Student: What is the target, and where does the binder sit?

Tutor: It is a Fusobacterium histidine kinase, possibly just one domain of it. The binder, a nanobody, covers a patch of strands and neighbouring helices and loops, where nonpolar side chains lie among charged ones. All the structures and outcomes here are model predictions, untested by experiment.

Student: The target sequence is: MMIGIFNKTEITVHLAQEYLDFPMVSRSLARRILSNIDKFKVVFLDFENIETIGQGFADEIFRVFKNKHPEISVIPLNTNEEIDFMIKRATNTKF

The starting nanobody is: DVQLQASGGGSVQAGGSLRLSCVASQNISGLEAMGWYRQVPGSQRERVALIADTKIIYAGSVEGRFTISRDNAKNSIYLQMNNLKPEDSAVYYCRAYNNEFYWGQGTQVTVSS

Here is the predicted structure of the unmutated complex.
């Protein structure tokens, strides 16, 4: 029965609800969000009620973290076109 | 780039069923997520169902009536739509995510009362 506590391999982070007073612009906020999720296989990031994100925020999550943890899927939900563009821009940065 | 081809739309009476299909141009086991969206004129596209690895998400309005499934051998996902209602009438789009989003062309579903 204790195994059931650790059976989840996914988490959903509701960004607007969980980070109410934080604009989604900085790498430091991105790192704070990411510090809680590195043990999951699938992470849903819910962008409902988020109108824009910053380049540093997108880069830290969708390039830096994903390169460091290729085994973790980070799936954006409820994005608008601007957020989709910022994610695409971040993932197209090559090193 | 991932290319997606959706099919299976059509007209059906309320209470009926339809099955949508979406074929991807590459192995779907390599895609982080795939799903179905729908749009009625004058509204934004809304997520209907999404599958990522073994995890599935449904919109509340379709839960219990619609089922998303995946067939890696056919590079396809499906949406089985049961107990269809007039409010399910929309253009349905297949979508994939792998570092960025890809859309298929729409397929019209029309449910008459």
């Amino acid at each position: 029965m204790m195994i059931g506590i650790f059976n989840k391999t996914e988490i959903t982070v509701h960004l607007a609800q969980e980070y109410l007073d934080f604009p989604m612009v900085s790498r430091s906020l991105a790192r704070r969000i990411l510090s809680n999720i590195d043990k999951f296989k699938v992470v849903f990031l819910d962008f409902e009620n988020i109108e824009t994100i910053g380049q540093g925020f997108a880069d830290e999550i969708f390039r830096v973290f994903k390169n460091k943890h290729p085994e973790i899927s980070v799936i954006p939900l409820n994005t608008n076109e601007e957020i989709d563009f910022m994610i695409k821009r971040a993932t197209n940065t090559k090193f | 780039d991932v290319q997606l081809q959706a099919s299976g739309g059509g007209s059906v009476q309320a209470g009926g069923s339809l099955r949508l299909s979406c074929v991807a141009s590459q192995n779907i086991s390599g895609l982080e997520a795939m799903g179905w969206y729908r749009q009625v004129p004058g509204s934004q596209r809304e997520r209907v169902a999404l599958i990522a690895d073994t995890k599935i998400i449904y919109a509340g309005s379709v839960e219990g009536r619609f089922t998303i499934s995946r067939d890696n051998a056919k590079n396809s996902i499906y949406l089985q739509m049961n107990n269809l209602k007039p409010e399910d009438s929309a253009v349905y789009y297949c979508r994939a995510y792998n570092n960025e989003f890809y859309w298929g062309q729409g397929t019209q579903v029309t449910v008459s009362s």

What touches what?

Tutor: Numbering runs sequentially along each chain, with no antibody scheme. The binder's CDR2 lies over the target's strand residue Phe44, CDR1 reaches Lys66 and Ile75, and CDR3 spans Pro76 and the helix running from Asp84 to Thr91. Each round is compared with the best design so far, called the reference.

Student: What does E100D do?

Tutor: Predicted binding is much weaker. In CDR3, Glu100 packs against the target's Lys88 and forms a salt bridge with it. Aspartate keeps the charge on a shorter arm, yet the model finds no reliable pose, leaving the cause unclear.

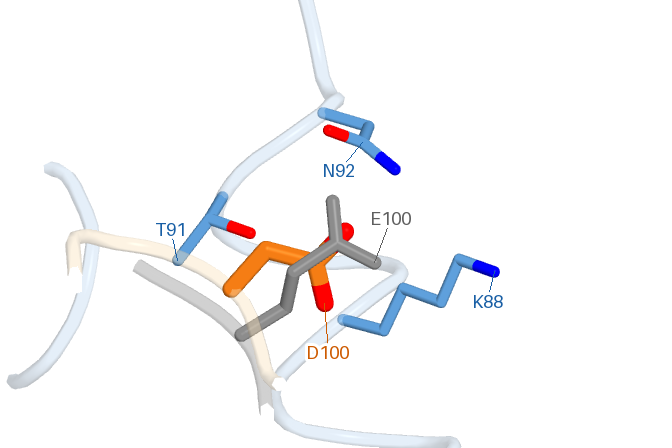
E100D near target Lys88 and Thr91, with the old side chain gray, the new one orange and target residues blue. In every panel, a dashed line is a polar contact in that particular model; the discussion ignores those that don't recur across predictions.

Student: How about E32D + L50R + D53Q + F101G?

Tutor: It comes out far behind in the prediction, with no settled pose. The binder's Glu32 and Asp53 originally pair with target Lys66 and Lys41, while Leu50 rests on target Phe44, and Phe101 on Pro76 and Asp84. Charging the leucine site or removing the ring could each spoil packing, but the effects are inseparable.

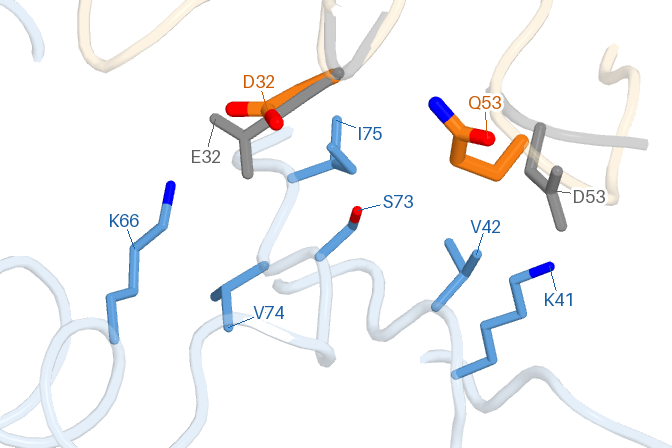
E32D and D53Q overlaid on the earlier pose, near target Lys41, Lys66 and Ser73.

Student: And L50M + K55G + Y97R + F101L?

Tutor: By the model, it is far less likely to bind, and its placement is uncertain. Glycine removes the side chain reaching target Thr9, Glu10 and Phe44, while arginine replaces a ring lying on target Ile75 and Pro76. Positions 50 and 101 stay nonpolar but change shape, so any of these could contribute.

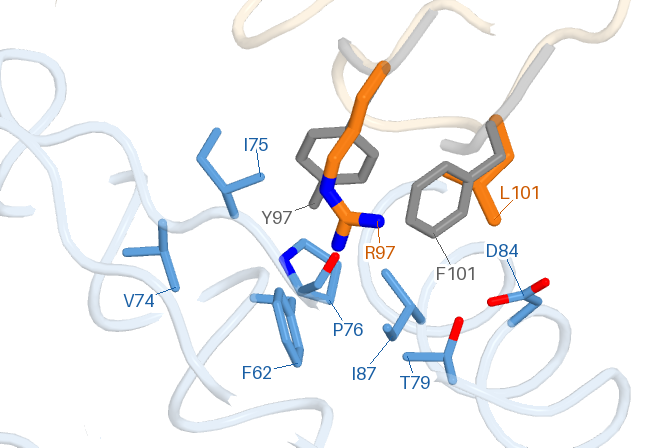
Y97R and F101L laid onto the earlier pose, beside target Ile75, Pro76 and Asp84.

Student: What happens with K55V + E100A?

Tutor: Predicted binding is much stronger, and this becomes the reference. In CDR2, Val55 gives up lysine's salt bridge to target Glu10 and hydrogen bond to Thr9, but keeps packing on Glu10 and Phe44 and adds Val42. Ala100 still touches target Lys88, without a salt bridge. Compact nonpolar groups may fit better than flexible charged ones, which are costly to strip of water, though neither substitution can claim the gain alone.

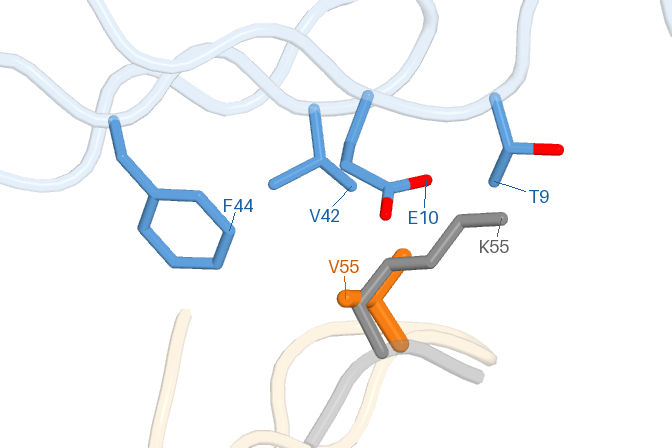
K55V beside target Thr9, Glu10, Val42 and Phe44.

Student: Where does I57W + R95K land?

Tutor: Behind, in the prediction. The binder's Ile57 only grazes target Phe44 and Leu77, and the bulkier tryptophan finds no lasting contact. In CDR3, Lys95 retains arginine's charge but loses its salt bridge to target Asp84. Their separate costs are unknown.

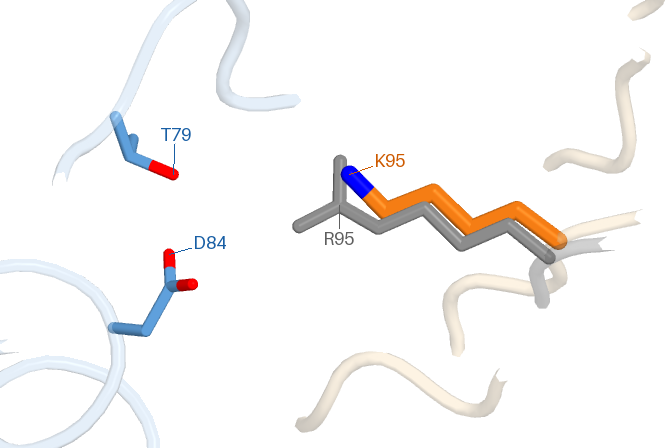
R95K near target Thr79 and Asp84.

Student: What about L50R + N99G?

Tutor: Predicted binding is far weaker, with no dependable pose. Arginine puts a charge where binder Leu50 meets target Phe44. Glycine removes the side chain of Asn99, which in the reference hydrogen-bonds to target Lys66 and lies against Thr91. It may also loosen CDR3.

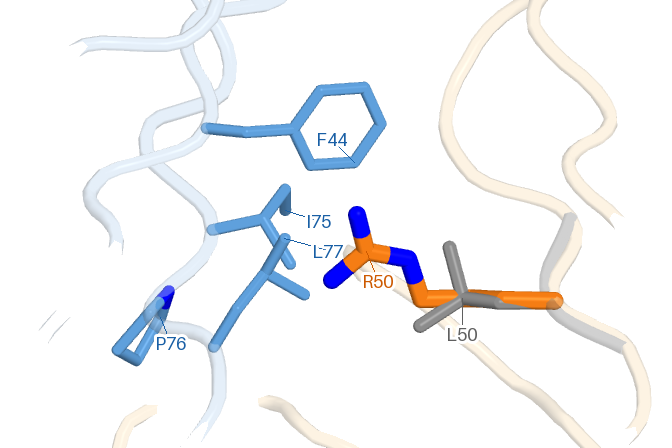
L50R superposed on the earlier pose, near target Phe44, Ile75 and Leu77.

Student: How does V55H + Y97T fare?

Tutor: The model rates it much less likely to bind and cannot place it confidently. Histidine is larger and more polar than the valine nestled against target Val42 and Phe44. Threonine is probably too short to cover target Ile75 and Pro76 as tyrosine does.

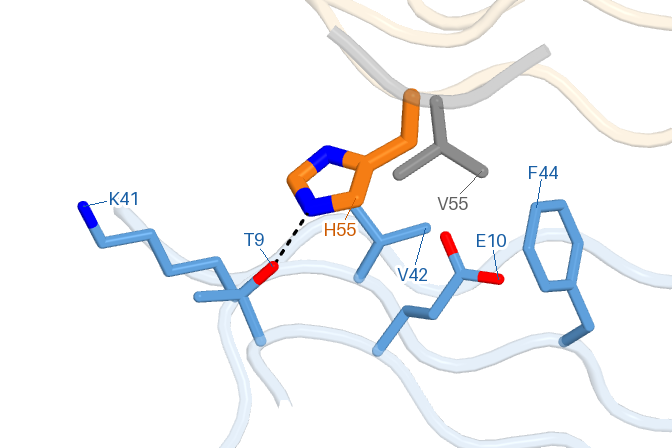
V55H beside target Glu10, Val42 and Phe44.

Student: And Y97Q + A100G?

Tutor: It falls far behind in the prediction, without a clear pose. Glutamine offers target Ile75 and Pro76 a polar amide in place of a broad ring, and glycine removes the methyl group touching target Lys88. Lost nonpolar packing is a plausible cause.

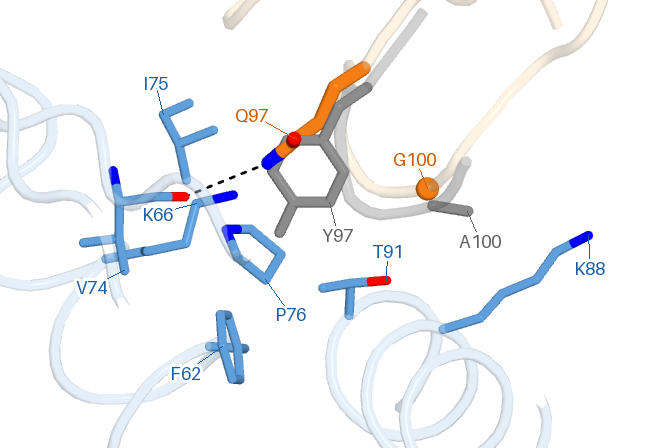
Y97Q and A100G near target Ile75, Pro76 and Lys88.

Student: What does I57L do?

Tutor: Predicted binding is stronger, so Leu57 joins the reference. Isoleucine merely brushes target Phe44 and Leu77, whereas leucine packs properly against Phe44. They are equal in size, so moving the branch farther from the backbone probably lets this CDR2 residue meet the ring better.

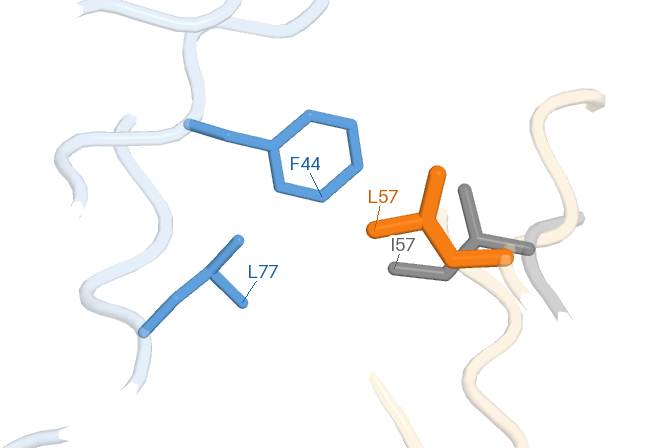
I57L beside target Phe44 and Leu77.

Student: How about L50V + Y97R?

Tutor: It is much less likely to bind, by the model, and no firm pose emerges. Valine may fall short of target Phe44, which leucine reaches. Arginine again brings a charge to the nonpolar surface of target Ile75 and Pro76.

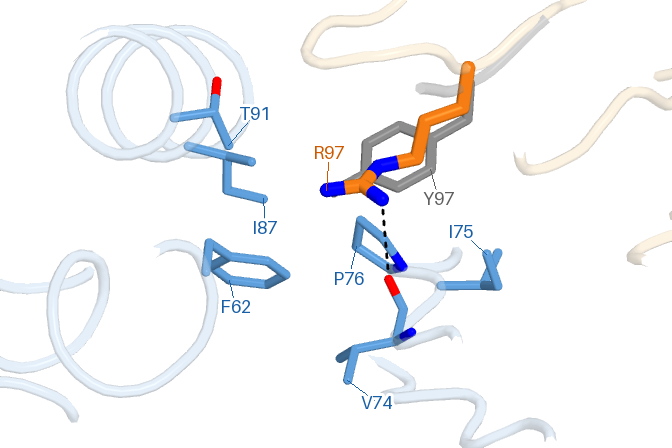
Y97R near target Phe62, Ile75 and Pro76.

Student: What comes of E32Y + N99D?

Tutor: Predicted binding is much weaker, and the pose shifts. In CDR1, Tyr32 packs on target Lys66, Ser73 and Ile75, but glutamate's salt bridge to Lys66 is gone. Asp99 keeps the backbone hydrogen bond to target Thr91 while losing the packing there. The new ring contacts apparently fail to compensate.

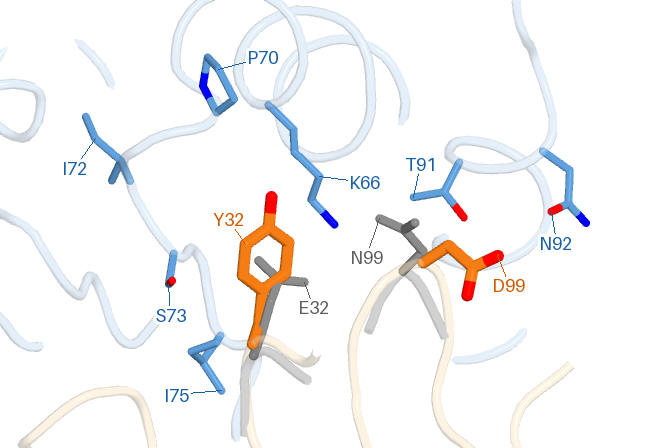
E32Y and N99D near target Lys66, Ser73, Ile75 and Thr91.

Student: And D53Q alone?

Tutor: Predicted binding is about the same, so the reference stays. The binder's Asp53 forms a salt bridge with target Lys41. Glutamine instead hydrogen-bonds to the target's backbone at Lys41 and Glu71, and to Ser73, while packing on Val42. It looks like an even trade along this polar edge.

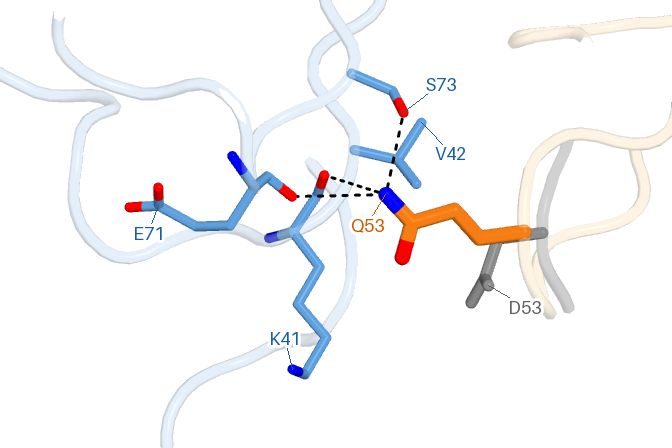
D53Q among target Lys41, Val42, Glu71 and Ser73.

Student: What about Y97F?

Tutor: It comes out level in the prediction and is not kept. Phenylalanine preserves the packing on target Ile75 and Pro76 and also reaches Ile87. That suggests the tyrosine hydroxyl adds little and the ring does the work.

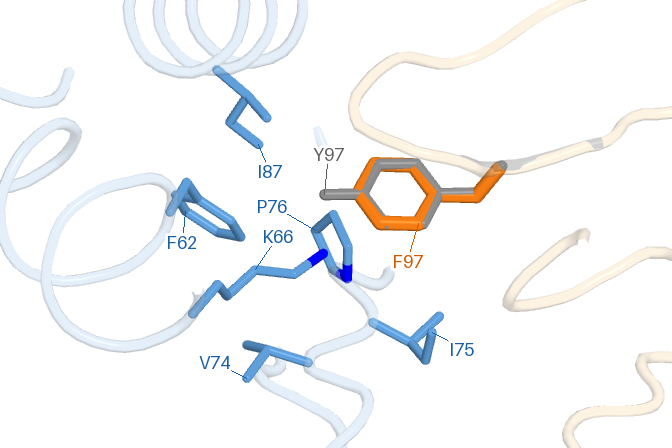
Y97F beside target Ile75, Pro76 and Ile87.

Student: How does A33G + V55A + L57I + Y97K do?

Tutor: Predicted binding is far weaker, and the pose is unresolved. Glycine removes the binder's methyl group on target Ile75, alanine trims the side chain facing Val42 and Phe44, and isoleucine reverses the earlier gain at 57. Lysine replaces the ring over target Pro76. Together they probably erode packing across the site.

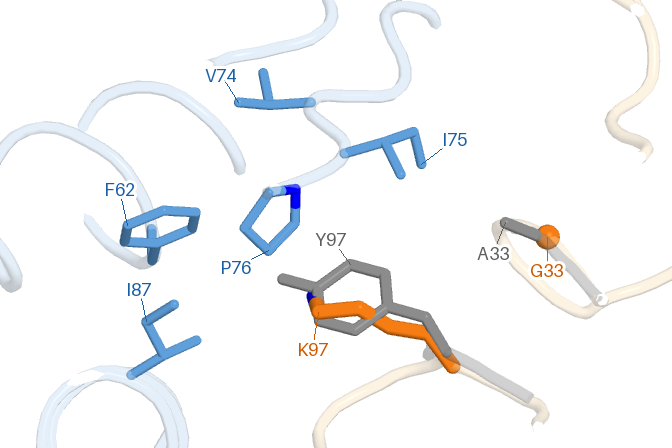
Y97K and A33G placed on the earlier pose, near target Ile75, Pro76 and Ile87.

Student: And E32D + D53Q + R95N + Y97F?

Tutor: It comes out ahead in the prediction, and all four enter the reference. Asp32 keeps the salt bridge to target Lys66, adds a hydrogen bond to Ser73 and packs on Ser73 and Ile75. Gln53 makes the same hydrogen bonds as before, Phe97 now lies against target Phe62, Pro76 and Ile87, and binder Ala52 gains contact with target Val42. Asn95 gives up the salt bridge to target Asp84, so that pairing seems dispensable. D53Q and Y97F are each neutral alone, so the gain may come from the other two or from the combination.

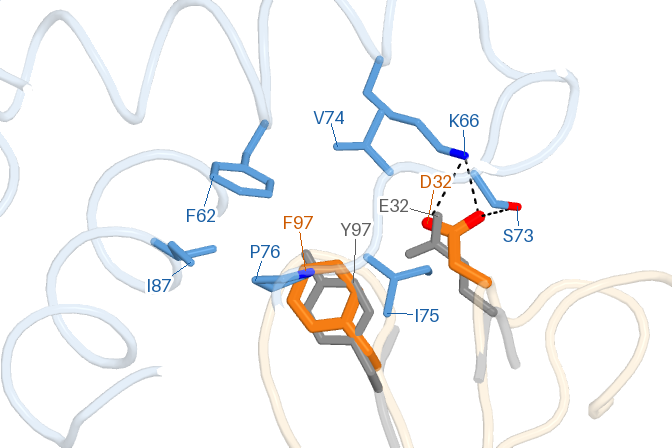
Y97F and E32D near target Phe62, Lys66, Ser73, Pro76 and Ile87.

Student: What does D32M + T54R + V55M + L57T give?

Tutor: A design far less likely to bind, by the model. Met32 retains packing but loses the polar bonds to target Lys66 and Ser73. Met55 no longer touches target Thr9 or Phe44, although Thr57 still meets Phe44. Arg54 finds no steady partner where threonine skims target Thr9. Elsewhere, binder Asn99 gains a hydrogen bond to target Lys66, but binder Arg47 and Gln53 lose packing on target Leu77 and Lys41.

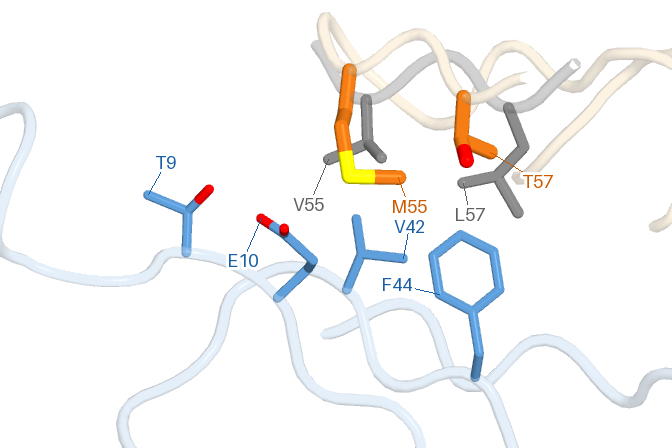
V55M and L57T near target Thr9, Glu10, Val42 and Phe44.

Student: How about D32F + N99S?

Tutor: Predicted binding is much weaker, with no trustworthy pose. Phenylalanine cannot reproduce aspartate's polar bonds to target Lys66 and Ser73, and serine offers less surface than asparagine to target Thr91. Either loss could matter.

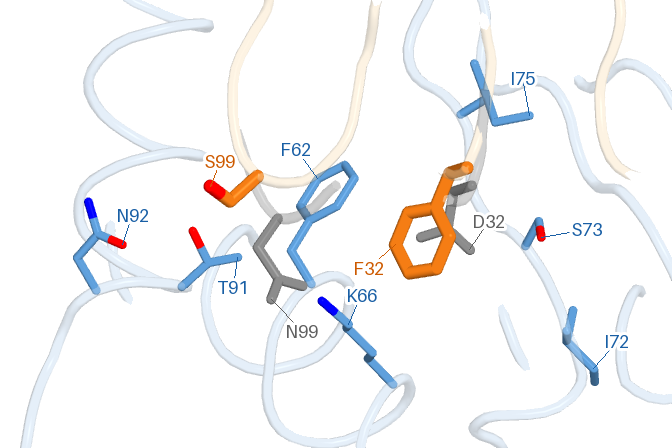
N99S and D32F near target Lys66, Ser73 and Thr91.

Student: And A33M + L50I + A52Q + F97L?

Tutor: It ends up far behind in the prediction, lacking a definite pose. The binder's Ala33 sits against target Ile75, and Ala52 against Val42 and Phe44, so longer side chains may crowd them. Isoleucine reshapes the contact with Phe44, and leucine removes the ring facing target Phe62, Pro76 and Ile87.

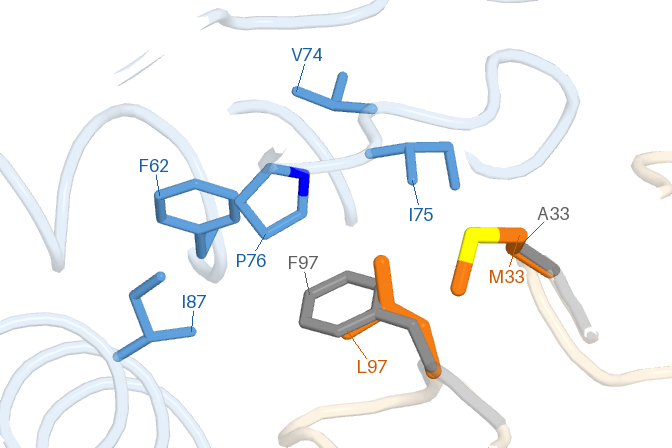
F97L and A33M overlaid on the earlier pose, near target Phe62, Ile75, Pro76 and Ile87.

Student: Which design is best overall?

Tutor: The one carrying E32D + D53Q + K55V + I57L + R95N + Y97F + E100A. Its predicted binding is much stronger than the start's, and its interface is modelled with confidence. Its sequence is: DVQLQASGGGSVQAGGSLRLSCVASQNISGLDAMGWYRQVPGSQRERVALIAQTVILYAGSVEGRFTISRDNAKNSIYLQMNNLKPEDSAVYYCNAFNNAFYWGQGTQVTVSS

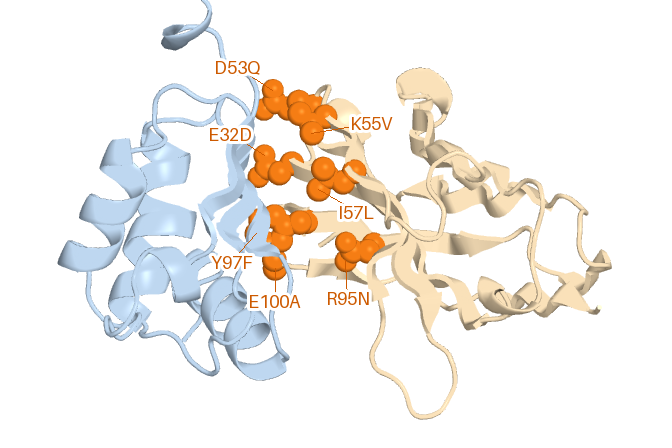
The whole final complex, with the target pale blue, the binder pale orange and side chains differing from the start as orange spheres.

Student: So what does this target want from a binder?

Tutor: The predictions favor close nonpolar packing in two areas. Around target Val42 and Phe44, the binder uses Leu50, Ala52, Val55 and Leu57, and the preference for leucine over isoleucine at 57 shows that shape matters. Over target Phe62, Ile75, Pro76 and Ile87, it uses an aromatic ring at 97, either phenylalanine or tyrosine, flanked by Ala33 and Phe101.

At the edges, the predictions favor an acid at binder position 32 facing target Lys66, aspartate or glutamine at 53 near Lys41, asparagine at 99 against Thr91, and alanine at 100 beside Lys88. The starting salt bridges to target Glu10, Lys41, Asp84 and Lys88 all appear dispensable.

Designs that lose the ring at 97 or the acid at 32, replace Leu50, or put glycine at a contact position all fall behind in the prediction. Those changes always come with others, so the individual causes remain inferences, but they are the ones to avoid first.